# A nanobody against a DUF4157 domain-containing protein

The target is a DUF4157 domain-containing protein from Gammaproteobacteria: MLEQIENWIDSTNLKYSSQKVSCDKFSNEFDGFYPTEFLKNAYYVVVDQIPKPDFVGLREMGLGDFVDMDAAGITYKNTYYILPHVATNLRVHFHELVHVAQ

The starting nanobody, numbered sequentially like the target, is: DVQLVESGGGLVQPGGSLRLSCAASGDISSINSTGWYRQAPGKQRELVATITSGGTTNYADSVKGRFTISRDNAKNTVYLQMNSLRPEDTAVYYCNALLGSIYVGIRFYWGQGTLVTVSS

In silico complex, binder last:
Amino acid sequence: MLEQIENWIDSTNLKYSSQKVSCDKFSNEFDGFYPTEFLKNAYYVVVDQIPKPDFVGLREMGLGDFVDMDAAGITYKNTYYILPHVATNLRVHFHELVHVAQ
Amino acid sequence: DVQLVESGGGLVQPGGSLRLSCAASGDISSINSTGWYRQAPGKQRELVATITSGGTTNYADSVKGRFTISRDNAKNTVYLQMNSLRPEDTAVYYCNALLGSIYVGIRFYWGQGTLVTVSS
């Protein structure tokens, strides 16, 4: 199960690799909060639908609430996915970058 | 971030018992489940047992009735009580924390592992 989840995350980030936007564009806005090198290696994708895994067994692993919740943004490793209506909101980007840093 | 520190591994005779501990620190409120995995030499890592934040447990068939996973919320520690140990239980045992929420996506963290050797 964990290997399936990690493979799904990596495949999803690869699927969107041509649509990624580097977060180094936020270097001035987030100066003093995130190092520039961190921002250069963080990415976002604006998507019409937030990608989530749908494997059998996710609920038994404790991910039932995750599968069922609607989200305007979600983070997988160094890439976050956000809906268009929040993509211009700098606070949303700041928040998602906390999760990339985690 | 979540940090996991395993302890309790060692050498034990067949039929013996050990209790493994996995102490969690950091942003532990986000953990959805904690599990024990093991990897024997030359084999792939396999699931042993999991416990969700709600207390639901799951066990590999090979350890059912012999191993018990439990959690002490006051100590932020998950235990694996291993009874009736067999030579085939010999492995490095890894603790894993699985996090899943709209805030963090899906993340998991591994401990460094603790060696369990069952040998006469």

Every structure and outcome here is computed, with a prediction standing in for an assay.

## The CDR3 loop near target Phe66

The first variant changes binder Gly105 to Leu. The glycine lies lightly against target Phe66, Ile74, Thr75 and Tyr76. As a result of the edit, predicted affinity decreases, and the starting design remains the baseline. The variant cannot be placed reliably on the target, perhaps because leucine finds no room.

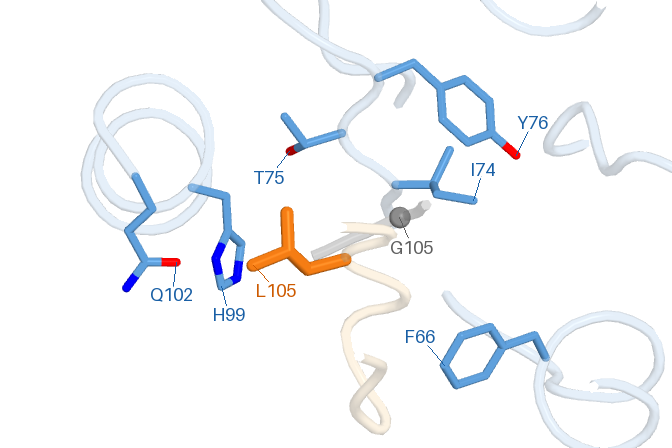
Gly105 to Leu near target Phe66 and Ile74 to Tyr76, with the old residue gray, the new one orange and the target blue. Each close-up shows one of several predicted models, with close polar atoms joined by dashes; some don't hold up in repeat predictions, and the text doesn't count them.

Next comes binder Ile106 to Thr, where isoleucine rests against target Ile5, Ile9, Pro53 and Phe66. The computed verdict is detrimental. No dependable binding geometry emerges; a smaller, polar side chain probably serves this hydrophobic patch poorly.

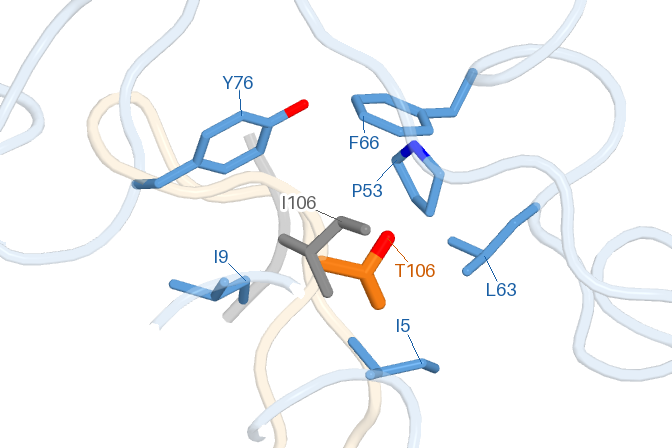
Ile106 to Thr, laid onto the earlier design's pose, near target Ile5, Ile9, Pro53 and Phe66.

Binder Gly105 to Thr returns to the glycine beside target Phe66 and Ile74 to Tyr76. The prediction is a loss. Placement is again uncertain, suggesting that even a modest side chain crowds the site or restricts the loop's backbone.

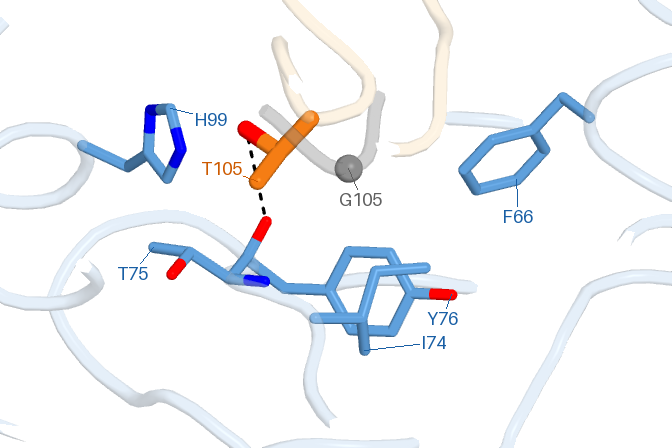
Gly105 to Thr near target Phe66, Ile74, Thr75 and Tyr76.

Binder Ser101 to Arg replaces a residue that grazes target Phe66 and Ile74. The modelled complex is likely tighter, and this variant becomes the baseline. Arginine only brushes Phe66, while binder Ile106 loses target Ile9, so the contacts do not explain the gain.

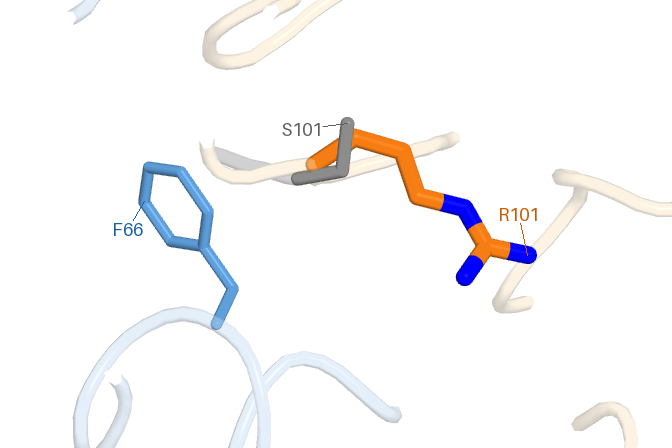
Ser101 to Arg beside target Phe66.

Binder Gly105 to Glu brings a negative charge to the glycine's place by target Phe66 and Ile74 to Tyr76. Predicted affinity falls sharply. No trustworthy arrangement is found, and the cost of burying a carboxylate may add to that of crowding.

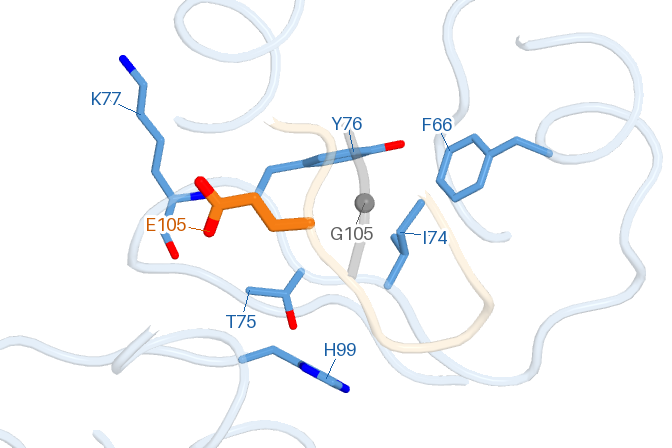
Gly105 to Glu near target Phe66, Ile74, Tyr76 and Lys77.

## CDR3 and CDR2 across the helices and loops

Binder Leu98 to Trp enlarges a side chain nestled among target Leu2, Met61 and Leu63. The computed verdict is strongly detrimental. The variant has no well-defined position on the target, plausibly because the rigid indole overfills the space.

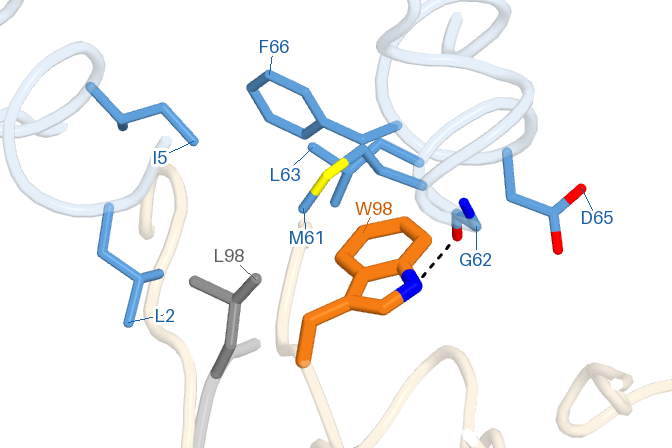
Leu98 to Trp among target Leu2, Ile5, Met61 and Leu63.

Binder Arg107 to His alters a residue that hydrogen-bonds to the backbone of target His99 and Gln102. The prediction is a loss. The binding geometry becomes uncertain; histidine probably lacks the reach to replace arginine as a donor.

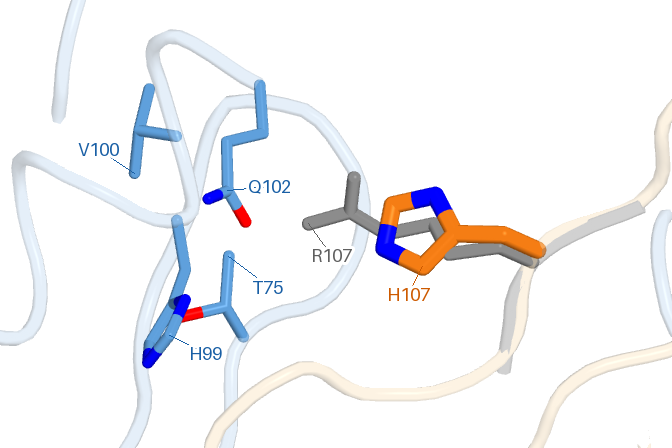
Arg107 to His near target His99 and Gln102.

Binder Gly105 to Asp puts a shorter acid where glycine skims target Phe66 and Ile74 to Tyr76. The modelled complex is likely much looser than the baseline, and cannot be placed reliably. All four replacements fit the inference that this site needs glycine's small size or flexibility.

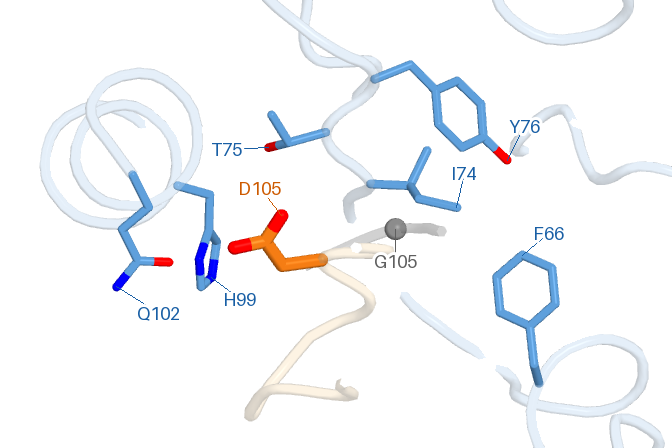
Gly105 to Asp near target Phe66, Ile74, Thr75 and Tyr76.

One variant combines binder Thr52 to Asn, Thr56 to Ser and Ile102 to Gly. Thr52 grazes target Glu60, Met61 and Gly62, Thr56 has no lasting contact, and Ile102 leans on target Met69 and Ala71. Predicted affinity drops steeply, and no dependable arrangement emerges. Losing the isoleucine's packing is a plausible cause, but the edits cannot be separated.

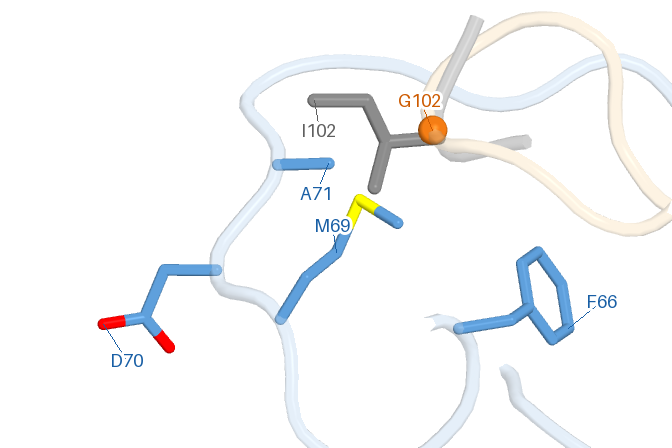
Ile102 to Gly near target Met69, Asp70 and Ala71.

Binder Ile106 to Val trims the side chain that now meets target Ile5, Pro53 and Phe66. The computed verdict is detrimental, with placement left uncertain. Since nonpolar valine loses ground as threonine does, the patch seems to need isoleucine's full length.

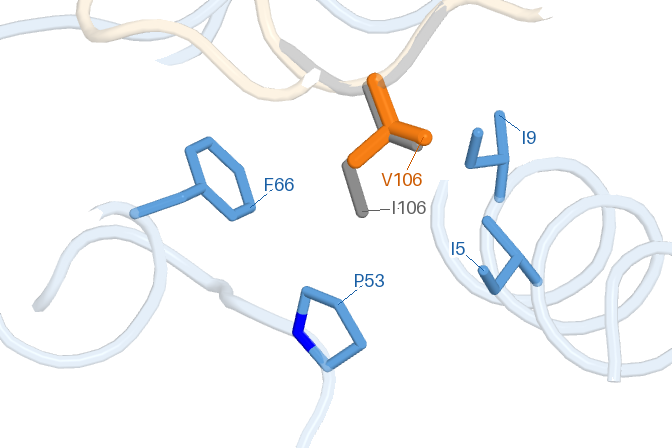
Ile106 to Val near target Ile5, Ile9, Pro53 and Phe66.

## The loop beside target His99

Binder Val104 to Thr adds polarity to a residue lying against target His99. The prediction is neutral, and the baseline keeps valine. Threonine makes the same contact, so their shared branched shape may matter more than polarity.

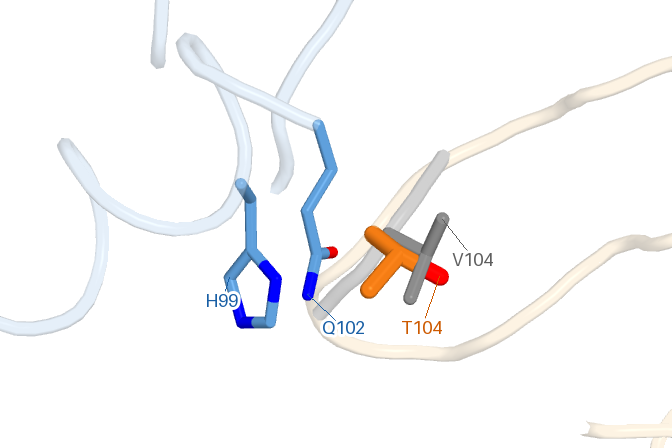
Val104 to Thr near target His99 and Gln102.

Binder Tyr103 to Trp expands a ring that, in the baseline, only skims target Gly73, Thr75, His95, Glu96 and His99. The modelled complex is likely much tighter, and the edit is carried forward. Tryptophan settles against target Ala72, Gly73, Val92 and Glu96, and forms main-chain hydrogen bonds with Gly73 and Thr75. The larger ring probably fills a hollow and holds the loop against the target's strand.

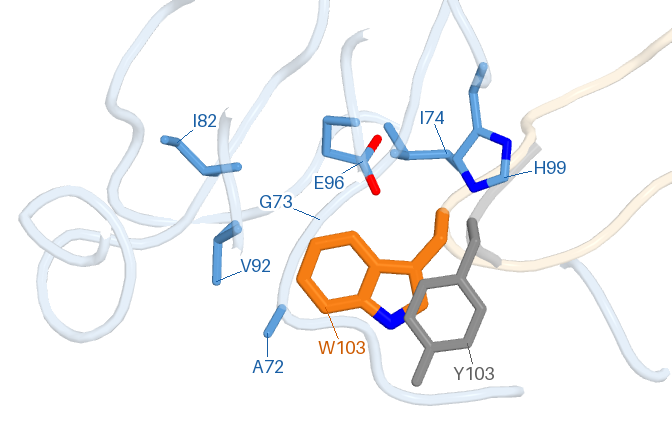
Tyr103 to Trp among target Ala72, Gly73, Val92 and Glu96.

## Around target Leu2 and Met61

Binder Thr50 to Val changes a CDR2 residue with no persistent target contact. As a result, predicted affinity increases, and the variant becomes the baseline. Valine touches target Met61, and binder Asn58 gains a hydrogen bond to the backbone of target Glu60. A methyl in place of a hydroxyl likely suits the nonpolar methionine.

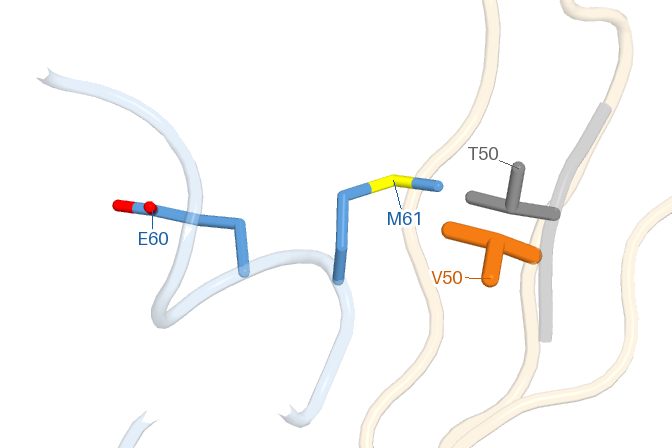
Thr50 to Val near target Glu60 and Met61.

The next variant joins binder Asn96 to Phe, Ile102 to Arg and Phe108 to His. Asn96 contacts target Leu2, Ile102 contacts Met69 and Ala71, and Phe108 contacts Leu2 and Ile5. The computed verdict is beneficial, and all three enter the baseline.

Phe96 spans target Leu2 and Met61. Arg102 keeps Met69 and hydrogen-bonds to the backbone of target Asp70, while His108 keeps Leu2 and hydrogen-bonds to target Glu6. Binder Tyr37 also gains hydrogen bonds to the backbone of target Met1 and Leu2, and binder Ile106 reaches target Leu63. Broader packing and new polar contacts may both help, but no single edit can be credited.

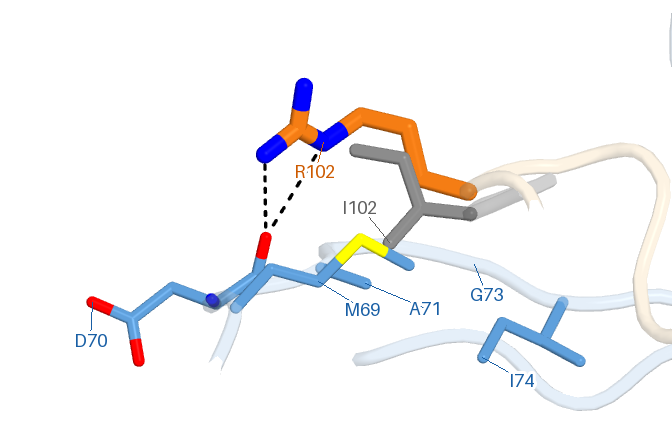
Ile102 to Arg near target Met69, Asp70 and Ala71.

Binder Asn58 to Asp, Leu98 to Lys and Arg107 to Gly come together. Asn58 bonds to the backbone of target Glu60, Leu98 sits among target Leu2, Ile5, Met61 and Leu63, and Arg107 bonds to the backbone of target His99. The prediction is a large loss, with no reliable placement. An acid beside Glu60, a charge in a hydrophobic cluster and a missing donor could each contribute.

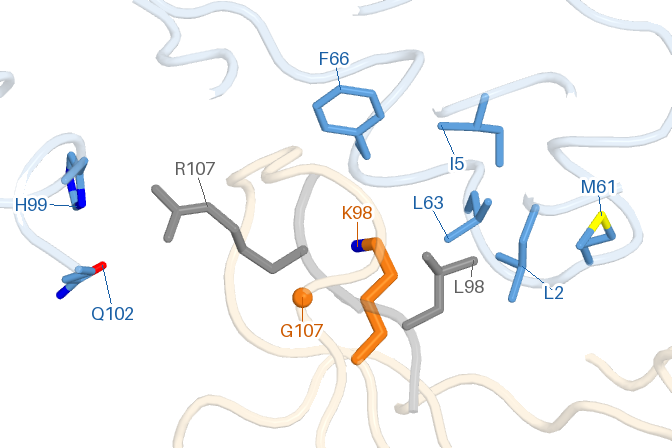
Leu98 to Lys and Arg107 to Gly, with target Leu2, Met61, Leu63 and His99.

Binder Leu98 to Thr shortens the side chain among target Leu2, Ile5, Met61 and Leu63. The modelled complex is likely much looser than the baseline. Threonine retains only Leu63; binder Ile106 loses that residue, and binder His108 loses its hydrogen bond to target Glu6. With tryptophan also disfavored, the cluster appears to want a nonpolar group of leucine's size.

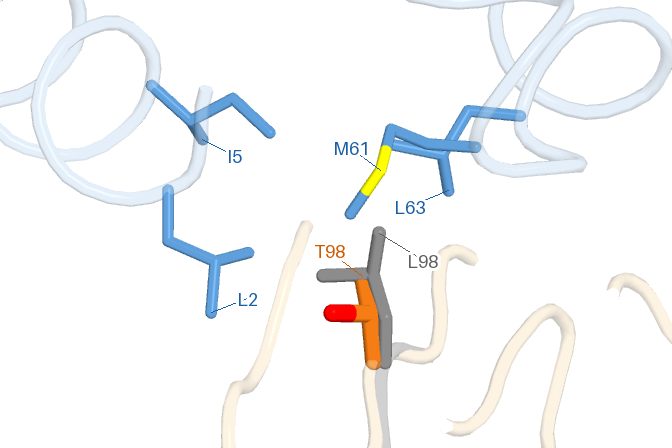
Leu98 to Thr among target Leu2, Ile5, Met61 and Leu63.

## The target's stretch from Glu60 to Phe66

Binder Gly100 to Phe adds a ring where glycine lightly meets target Leu63 and Phe66. Predicted affinity decreases greatly. The binding geometry is unresolved, perhaps because the ring does not fit or the loop needs glycine to turn.

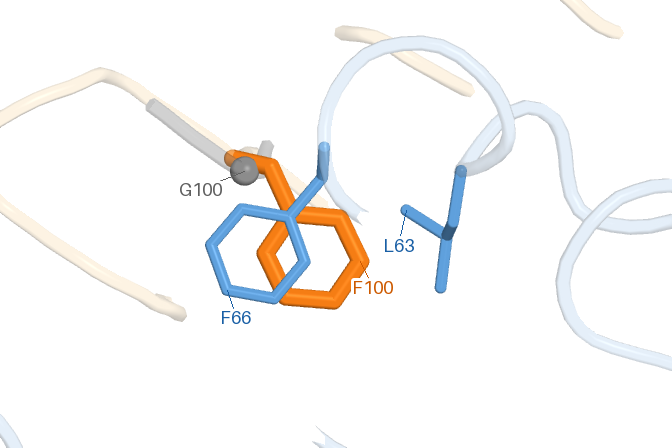
Gly100 to Phe near target Leu63 and Phe66.

Another variant combines binder Ser33 to Val, Leu98 to Ile and Arg107 to His. Ser33 and Arg107 hydrogen-bond to the backbone of target Met61 and His99, respectively, and Leu98 contacts target Leu2, Ile5, Met61 and Leu63. The computed verdict is strongly detrimental.

Val33 trades its hydrogen bond for packing against target Met61, Gly62 and Leu63. Ile98 keeps only Leu2 and Leu63, and His107 makes no lasting contact. Binder Asn32 also loses target Gly62, and binder Tyr37 its bond to target Met1. The damage is probably shared, though only the histidine edit has been tried alone, on an earlier baseline.

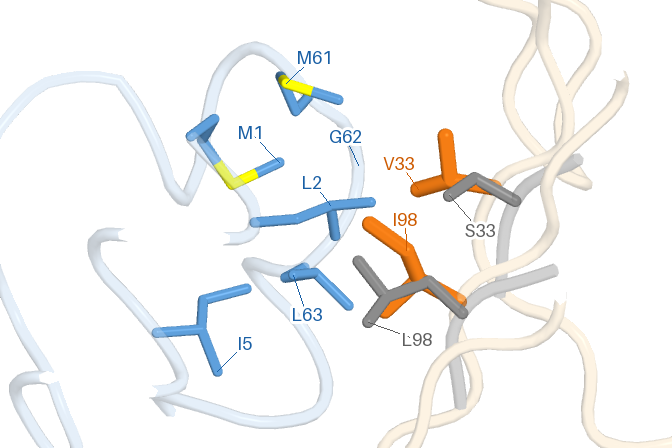
Leu98 to Ile and Ser33 to Val near target Leu2, Met61, Gly62 and Leu63.

Binder Asn58 to Lys replaces a residue that touches target Glu60 and hydrogen-bonds to its backbone. The prediction is neutral, so asparagine stays. Lysine forms a salt bridge with Glu60, which apparently just offsets the lost hydrogen bond.

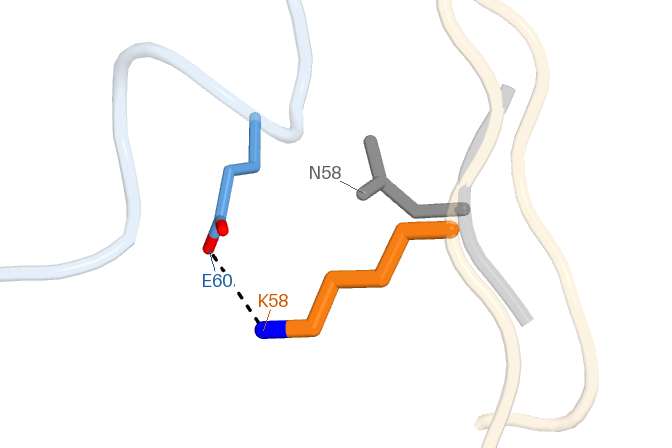
Asn58 to Lys beside target Glu60.

## The assembled interface

The best design carries Thr50 to Val, Asn96 to Phe, Ser101 to Arg, Ile102 to Arg, Tyr103 to Trp and Phe108 to His. Its interface is modelled with confidence, and it is predicted to bind far better than the starting nanobody.

Its sequence is: DVQLVESGGGLVQPGGSLRLSCAASGDISSINSTGWYRQAPGKQRELVAVITSGGTTNYADSVKGRFTISRDNAKNTVYLQMNSLRPEDTAVYYCFALLGRRWVGIRHYWGQGTLVTVSS

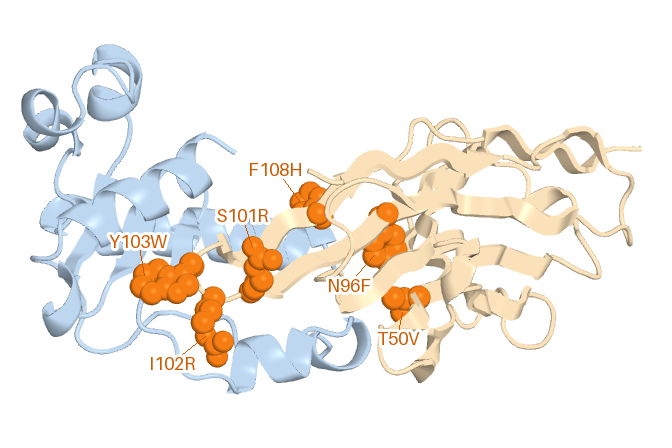
The whole final complex, with the target pale blue, the binder pale orange and the side chains changed from the start as orange spheres.

## What the target wants from a binder

The predictions favor closely fitted hydrophobic side chains. Binder Leu98 and Ile106 cover the surface formed by target Leu2, Ile5, Pro53, Met61, Leu63 and Phe66, with Val50, Phe96 and Trp110 alongside. Binder Trp103, between the target's Gly73 strand and its Val92 helix, gives the largest predicted gain from a single edit.

The favored polar contacts mostly address the target's backbone, through binder Asn32, Ser33, Tyr37, Asn58, Arg102 and Arg107, while His108 meets target Glu6. The case for Phe96, Arg102 and His108 rests on their joint result, and the benefit of Arg101 is unexplained. Binder position 104 tolerates valine or threonine, and position 58 asparagine or lysine.

The predictions argue against replacing binder Gly105, especially with an acid, adding a ring at Gly100, resizing Leu98, shortening Ile106 or exchanging Arg107 for histidine.